Changing a minibinder against Regulator of nucleoside diphosphate kinase

The target is Regulator of nucleoside diphosphate kinase from Cyclobacteriaceae, possibly just one domain of it.

Target sequence: MQEPIMVTTSIYDFIKDRIRRKRVTPAEEQLLTAELQTAKQVVSRELPENVVKVGSRVSIKDHTLGIEKEYHFVGMGKSKPSKGRYAIDSSIALATLGRKEGNVIDWTFDDSMRKIEILSVKNTV

Starting binder sequence: GDDDEEEKKIEQEFFEIMFRRTLLRLAALGGDATTTTINTTIARVINEYSFLFPMDEAFYRRFARYFYRRYQ

Computed backbone of the complex, before any changes:
Amino acid sequence: MQEPIMVTTSIYDFIKDRIRRKRVTPAEEQLLTAELQTAKQVVSRELPENVVKVGSRVSIKDHTLGIEKEYHFVGMGKSKPSKGRYAIDSSIALATLGRKEGNVIDWTFDDSMRKIEILSVKNTV
Amino acid sequence: GDDDEEEKKIEQEFFEIMFRRTLLRLAALGGDATTTTINTTIARVINEYSFLFPMDEAFYRRFARYFYRRYQ
Repeated sequence: MQEPIMVTTSIYDFIKDRIRRKRVTPAEEQLLTAELQTAKQVVSRELPENVVKVGSRVSIKDHTLGIEKEYHFVGMGKSKPSKGRYAIDSSIALATLGRKEGNVIDWTFDDSMRKIEILSVKNTV
Repeated sequence: GDDDEEEKKIEQEFFEIMFRRTLLRLAALGGDATTTTINTTIARVINEYSFLFPMDEAFYRRFARYFYRRYQ
């Protein structure tokens, strides 16, 4: 059983809206709907430094694929993968928003379950 | 185009969400709100949702107009 995500109300609203508008895959809809049921909603100042949020630079290991990669999660419309920037509506962002450094999760990407680990979360000043 | 229509629809729906959140914040303050308090609250809500849209002065003015048109 995965630990509840910790998100601001605005991120909670965002994820709920993505589900309602069918802007996620059916697998993502099932997973995110379940995550929202137990999500901890907090104000921004209550988010710990080790929790993935908008603006975070996150190192993620995909144990299924054997790949380790750094992601800089940015706002909508600001994706530039060639520079490591991924919008918060990307699949990897939706899988990891609100999760703590050190978490290992099972998440379905394009109908394939992958085991990913959040190695580090860095936030810039 | 279709992208423009979709963007307007998304903005409008989040304006409704942001309107309700602004009302909840004003209600939590426990009284009749001054214009200063309302505008400050609007700005804080806009900032909380700034990750959704390119935020600029035009966006702020569109949401503020939307808010005041409905706030009575």

All structures and binding outcomes here are computed predictions, and none has been measured.

With Y49R, predicted binding is weaker. Y49, in the binder's second helix, rests against target S10 and hydrogen bonds to target D13. Arginine might seem a natural partner for an aspartate, yet the variant cannot be placed reliably on the target, perhaps because a flexible chain holds this contact less well than a ring. The starting sequence remains the working design.

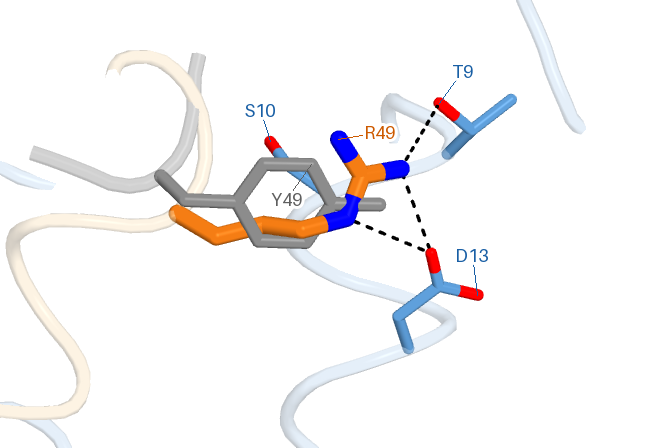
Y49R near target T9, S10 and D13, with the old side chain in gray, the new one in orange and target residues in blue. These views use one predicted model apiece and draw its polar contacts as dashes; a bond that most other predictions lack is treated as absent in the text.

F14Y leaves the ranking about where it was. Binder F14, in the first helix, lies against target F14 and D17. Tyrosine adds a hydrogen bond to D17 but gives up the contact with the target's ring, which looks like an even trade. The change is not kept.

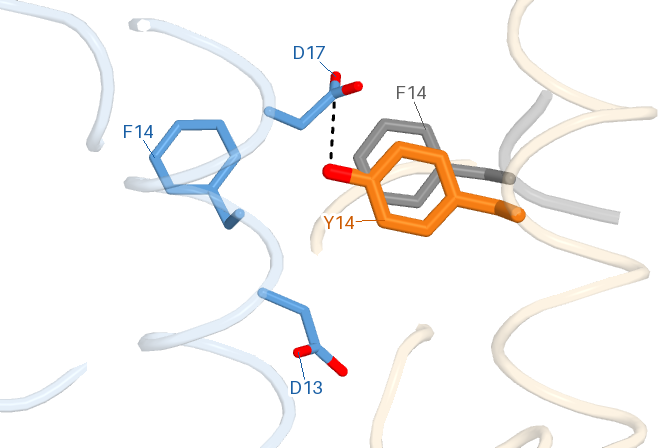
F14Y beside target D13, F14 and D17.

The pair F14I/E48I ranks far worse, and its binding position becomes uncertain. Isoleucine branches close to the backbone and may not reach target F14 as the binder's ring does. Binder E48, in the second helix, makes a backbone hydrogen bond to target S10. Either change could be responsible, and both are dropped.

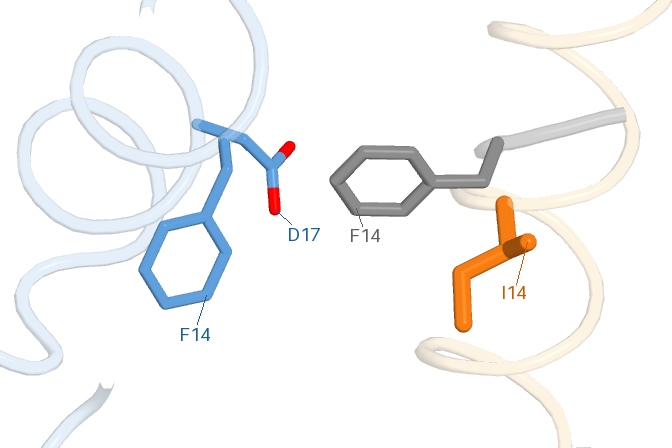
F14I with target F14 and D17, the variant overlaid on the earlier design's pose.

R21L/L52F is expected to reduce affinity. Binder R21, in the first helix, leans on target T9 and forms a salt bridge with target D13, which leucine cannot do. The binder's loop residue L52 touches target F14, and a ring there needs more room. No dependable arrangement emerges to separate these effects, so the working design stands.

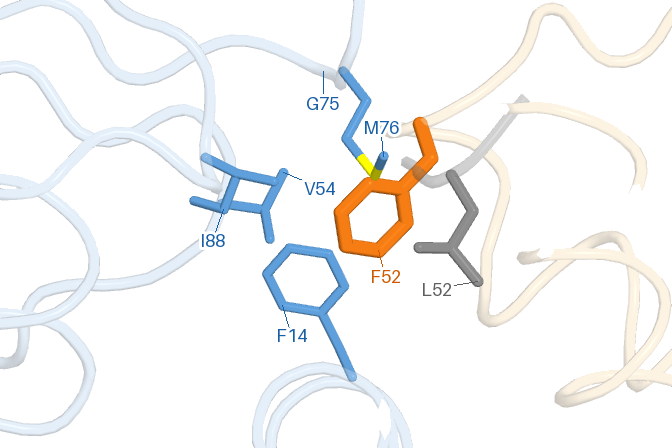
L52F among target F14, V54, G75, M76 and I88.

I10V makes no appreciable difference to predicted binding. I10, in the binder's first helix, only grazes target R21, and the smaller valine settles against it more fully. That contact apparently adds little, and isoleucine stays.

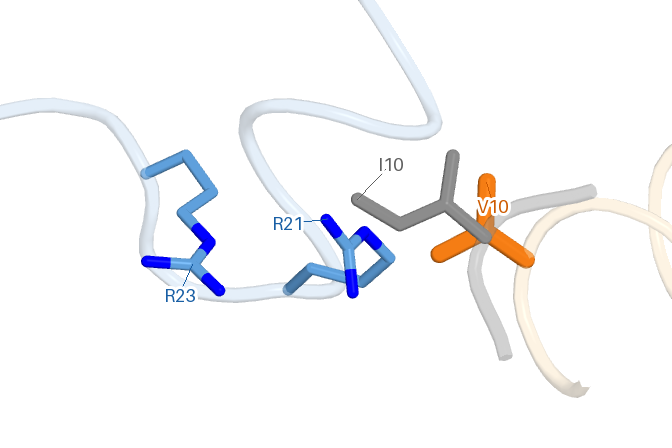
I10V near target R21 and R23.

With K9R/I46V, the modelled interface improves greatly, and this becomes the working design. In the binder's first helix, K9 just brushes target R21, whereas R9 lies against target R23 and close to target R18. The charges are alike, but arginines can stack their flat ends, especially with an acid nearby. Binder position 46, in the second helix, has no lasting target contact either way, though it could influence the fold, so the credit cannot be assigned.

The binder also shifts. Its E13 trades salt bridges with target R20 and R21 for ones with R18 and R23, its E16 pairs with target R21, and its E6 lets go of target R23. Binder F14 moves from target D17 toward M76 while staying on target F14. In the binder's loop, L52 takes over from F51 against target S10, I11 and I88, along with the backbone hydrogen bond to M76.

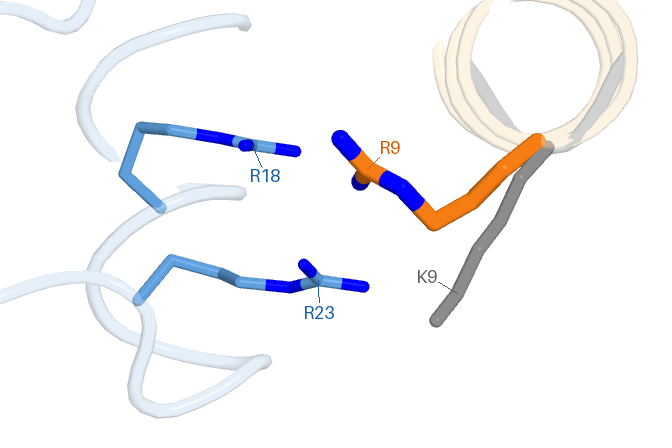
K9R with target R18 and R23, the old binder overlaid on the new pose.

Predicted binding is much weaker with E16R. The salt bridge from the binder's first helix to target R21 disappears, and the new arginine finds no lasting partner, plausibly repelled by this basic patch. The binder slips, regaining starting contacts such as its E6 with target R23, while its R9 leaves the target's arginines. Glutamate stays.

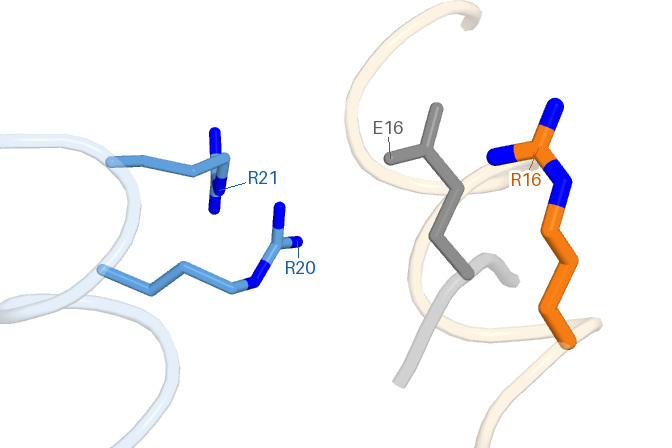
E16R near target R20 and R21.

E13Q also ranks far worse. Binder E13 bridges target R18 and R23 and rests on target R21, whereas glutamine only skims target D17 and R21. The binder moves, and its R9 again loses its target neighbours. Since the two side chains are nearly the same size, the charge is probably what matters, even with acidic target D17 close by. The working design is unchanged.

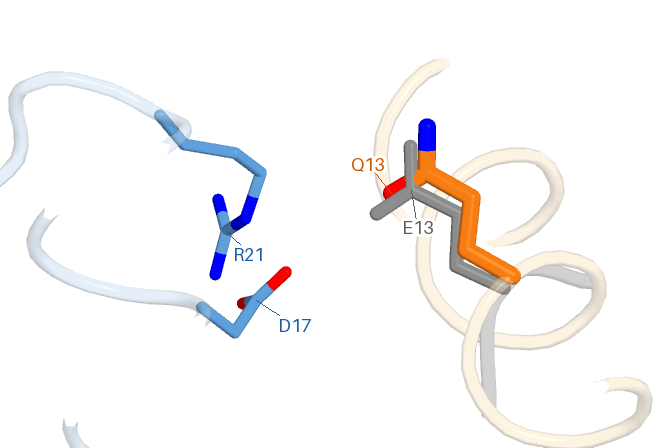
E13Q with target D17 and R21, the old binder overlaid on the new pose.

The modelled interface deteriorates sharply with R21M. Methionine keeps much of the length of binder R21, which lies along target T9, but cannot form its salt bridge to target D13. The complex no longer has a well-defined arrangement, suggesting that the charged tip is an anchor. The change is discarded.

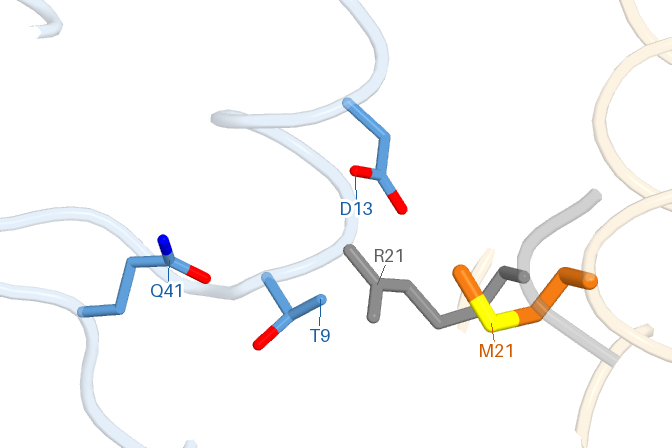
R21M near target T9, D13 and Q41.

E16Y/I17A/L52F is expected to reduce affinity greatly. The variant cannot be positioned with confidence, and each change has a plausible cost. Tyrosine removes the bridge to target R21, alanine cuts back a first-helix side chain that covers target D13 and D17, and phenylalanine may crowd leucine's place against target S10, I11 and I88. None is carried forward.

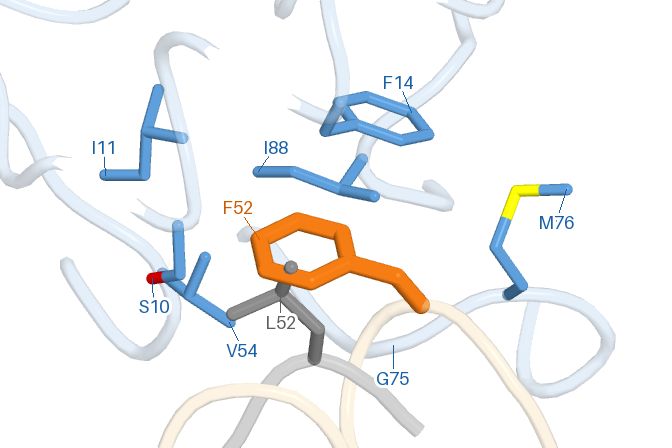
L52F surrounded by target S10, I11, F14, V54, G75, M76 and I88.

E16T ranks worse and is set aside. Short, neutral threonine makes only glancing contact with target R20 and R21, where glutamate formed a salt bridge to R21. The cost is smaller than with arginine, which fits the idea that losing the acid hurts and reversing its charge hurts more.

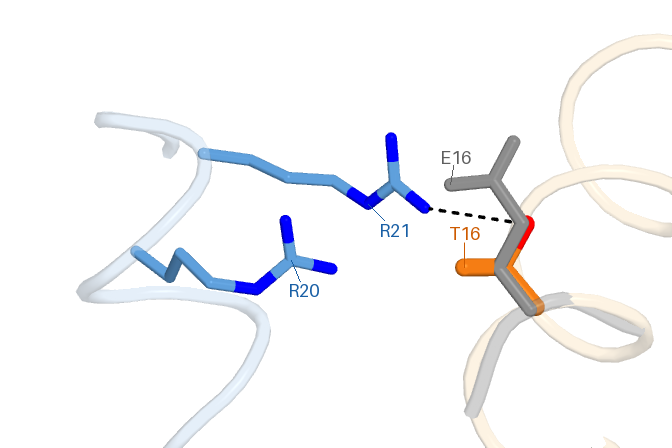
E16T beside target R20 and R21.

For E16W/L52M/F53L, predicted binding is far weaker. Tryptophan makes no sustained target contact in place of the salt bridge. Binder M52 lies on target F14 and D17, away from leucine's site and without the backbone hydrogen bond to target M76. Next door, L53 loses phenylalanine's light touch on target G75 and M76. The whole binder shifts, so these losses may be linked, and all three changes are dropped.

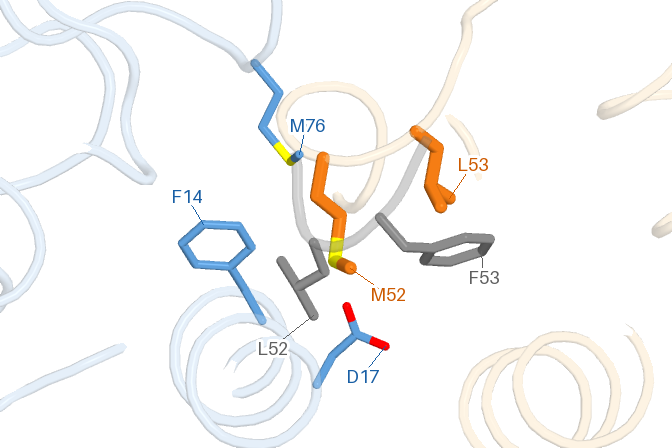
L52M and F53L with target F14, D17 and M76, the old binder overlaid on the new pose.

Y49Q/P54W ranks much worse, with no trustworthy placement of the binder. Glutamine can hydrogen bond but lacks the ring that sits on target S10. Binder P54 rests against target K78, and tryptophan both adds bulk and removes proline's restraint on the loop. Either could explain the result, and neither is kept.

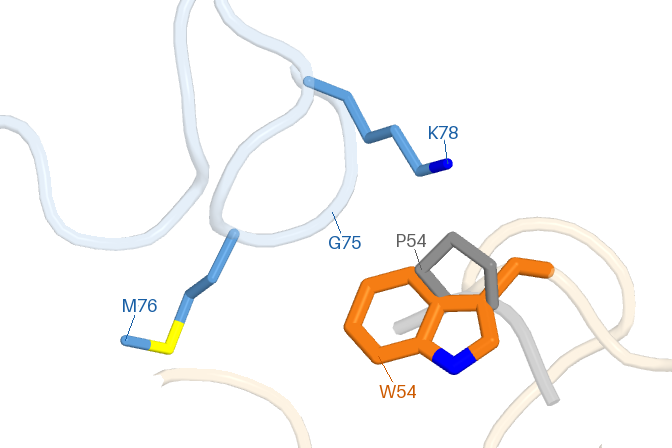
P54W near target G75, M76 and K78.

F53M is expected to enhance affinity and joins the working design. Both side chains sit in the binder's loop and make only faint contact with target G75 and M76, so the contacts do not explain the gain. Flexible methionine may simply let the loop settle more easily.

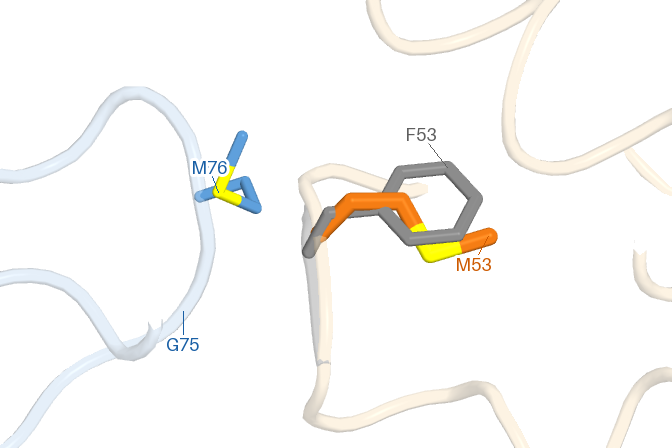
F53M beside target G75 and M76.

With I10Q/R21I/L52H, the modelled interface deteriorates badly and the binder has no clear position. Polar residues replace binder I10, now against target M76, and binder L52, in its largely hydrophobic site. Isoleucine at binder position 21 also removes the bridge to target D13, a loss that may suffice, judging by R21M. The working design stays as it is.

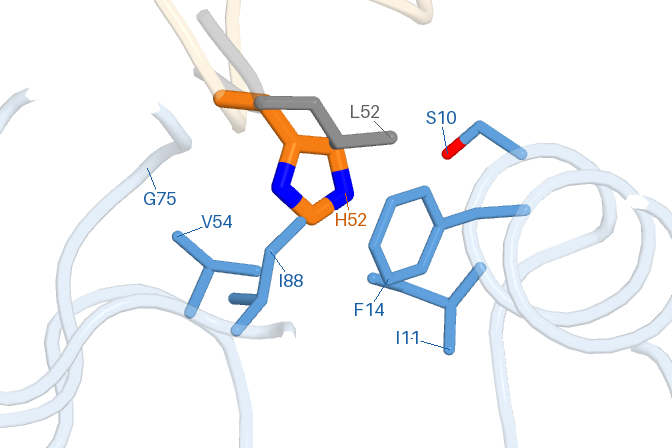
L52H among target S10, I11, F14, V54, G75 and I88, the variant overlaid on the earlier design's pose.

R20M/R21Q gives much weaker predicted binding. Methionine removes the like-charge approach between binder R20 and target R20 but makes no lasting contact itself. Glutamine still hydrogen bonds to target D13, without the salt bridge or the contact with target T9. This fits a need for arginine at binder position 21, although R20M may contribute. Both arginines stay.

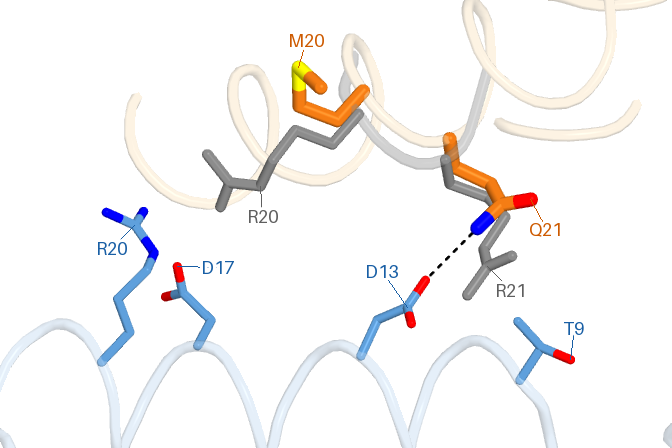
R21Q and R20M with target T9, D13, D17 and R20.

F14M/T34S/F51G ranks about the same and is not adopted. Methionine keeps the contact with target F14 while losing target M76. Binder position 34, in a loop, has no regular target contact with either residue, and G51 skims target V54 and G75 just as F51 does. Unless the effects cancel, neither of the binder's two rings is essential in this pose.

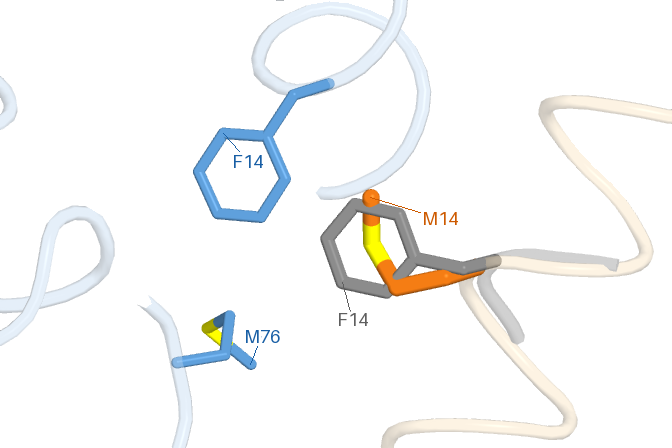
F14M near target F14 and M76.

Predicted binding is stronger with Y49H/F51N/R70N, which becomes the working design. Histidine preserves tyrosine's contact with target S10 and hydrogen bond to target D13 using a smaller ring. Binder N51 lightly touches target S10 as well as V54 and G75, while position 70, in the binder's third helix, stays off the interface. Binder I17 gains contact with target F14, and binder R21 sits closer against target D13. The fit may be snugger, but no single change can be credited.

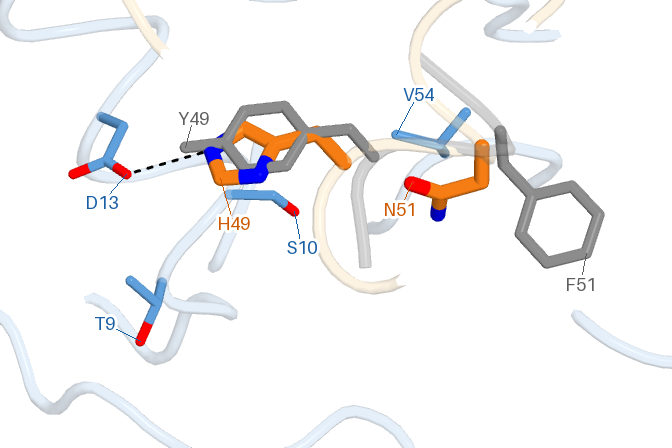
Y49H and F51N with target T9, S10, D13 and V54.

That variant is the best overall. It carries K9R/I46V/Y49H/F51N/F53M/R70N, ranks far better than the start and has a confidently predicted interface.

Final binder sequence: GDDDEEEKRIEQEFFEIMFRRTLLRLAALGGDATTTTINTTIARVVNEHSNLMPMDEAFYRRFARYFYRNYQ

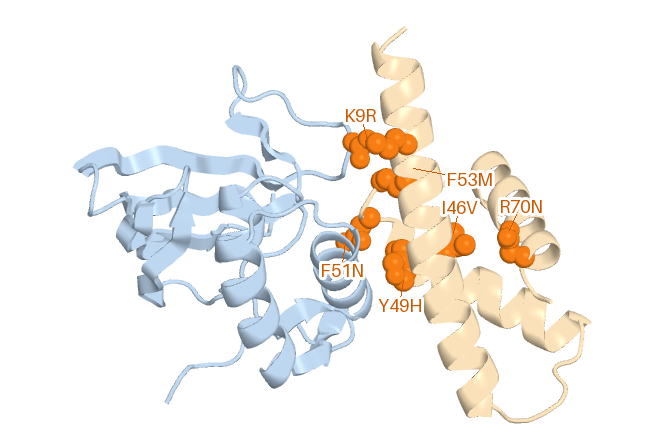
The whole final complex, with the target in pale blue, the binder in pale orange and side chains that differ from the start as orange spheres.

For this target, the predictions favor matched charges along the binder's first helix: glutamate at 13 for target R18 and R23, glutamate at 16 for target R21, and arginine at 21 for target D13. Removing any of these charges alone weakens predicted binding. Arginine at binder position 9 sits well against target R23, though its gain came together with I46V. At binder position 49, the preference appears to be a hydrogen-bonding ring, tyrosine or histidine, that rests on target S10 and reaches D13, and arginine is best avoided.

The predictions also favor hydrophobic cover for target I11, F14, M76 and I88, supplied by binder I10, F14, I17 and L52, with tyrosine or methionine apparently tolerated at 14. Leucine at binder position 52 and proline at 54 are worth retaining, since every variant replacing them ranks worse, although always alongside other changes. Methionine is preferred to phenylalanine at binder position 53, and position 51 can be small or polar once L52 occupies the hydrophobic site.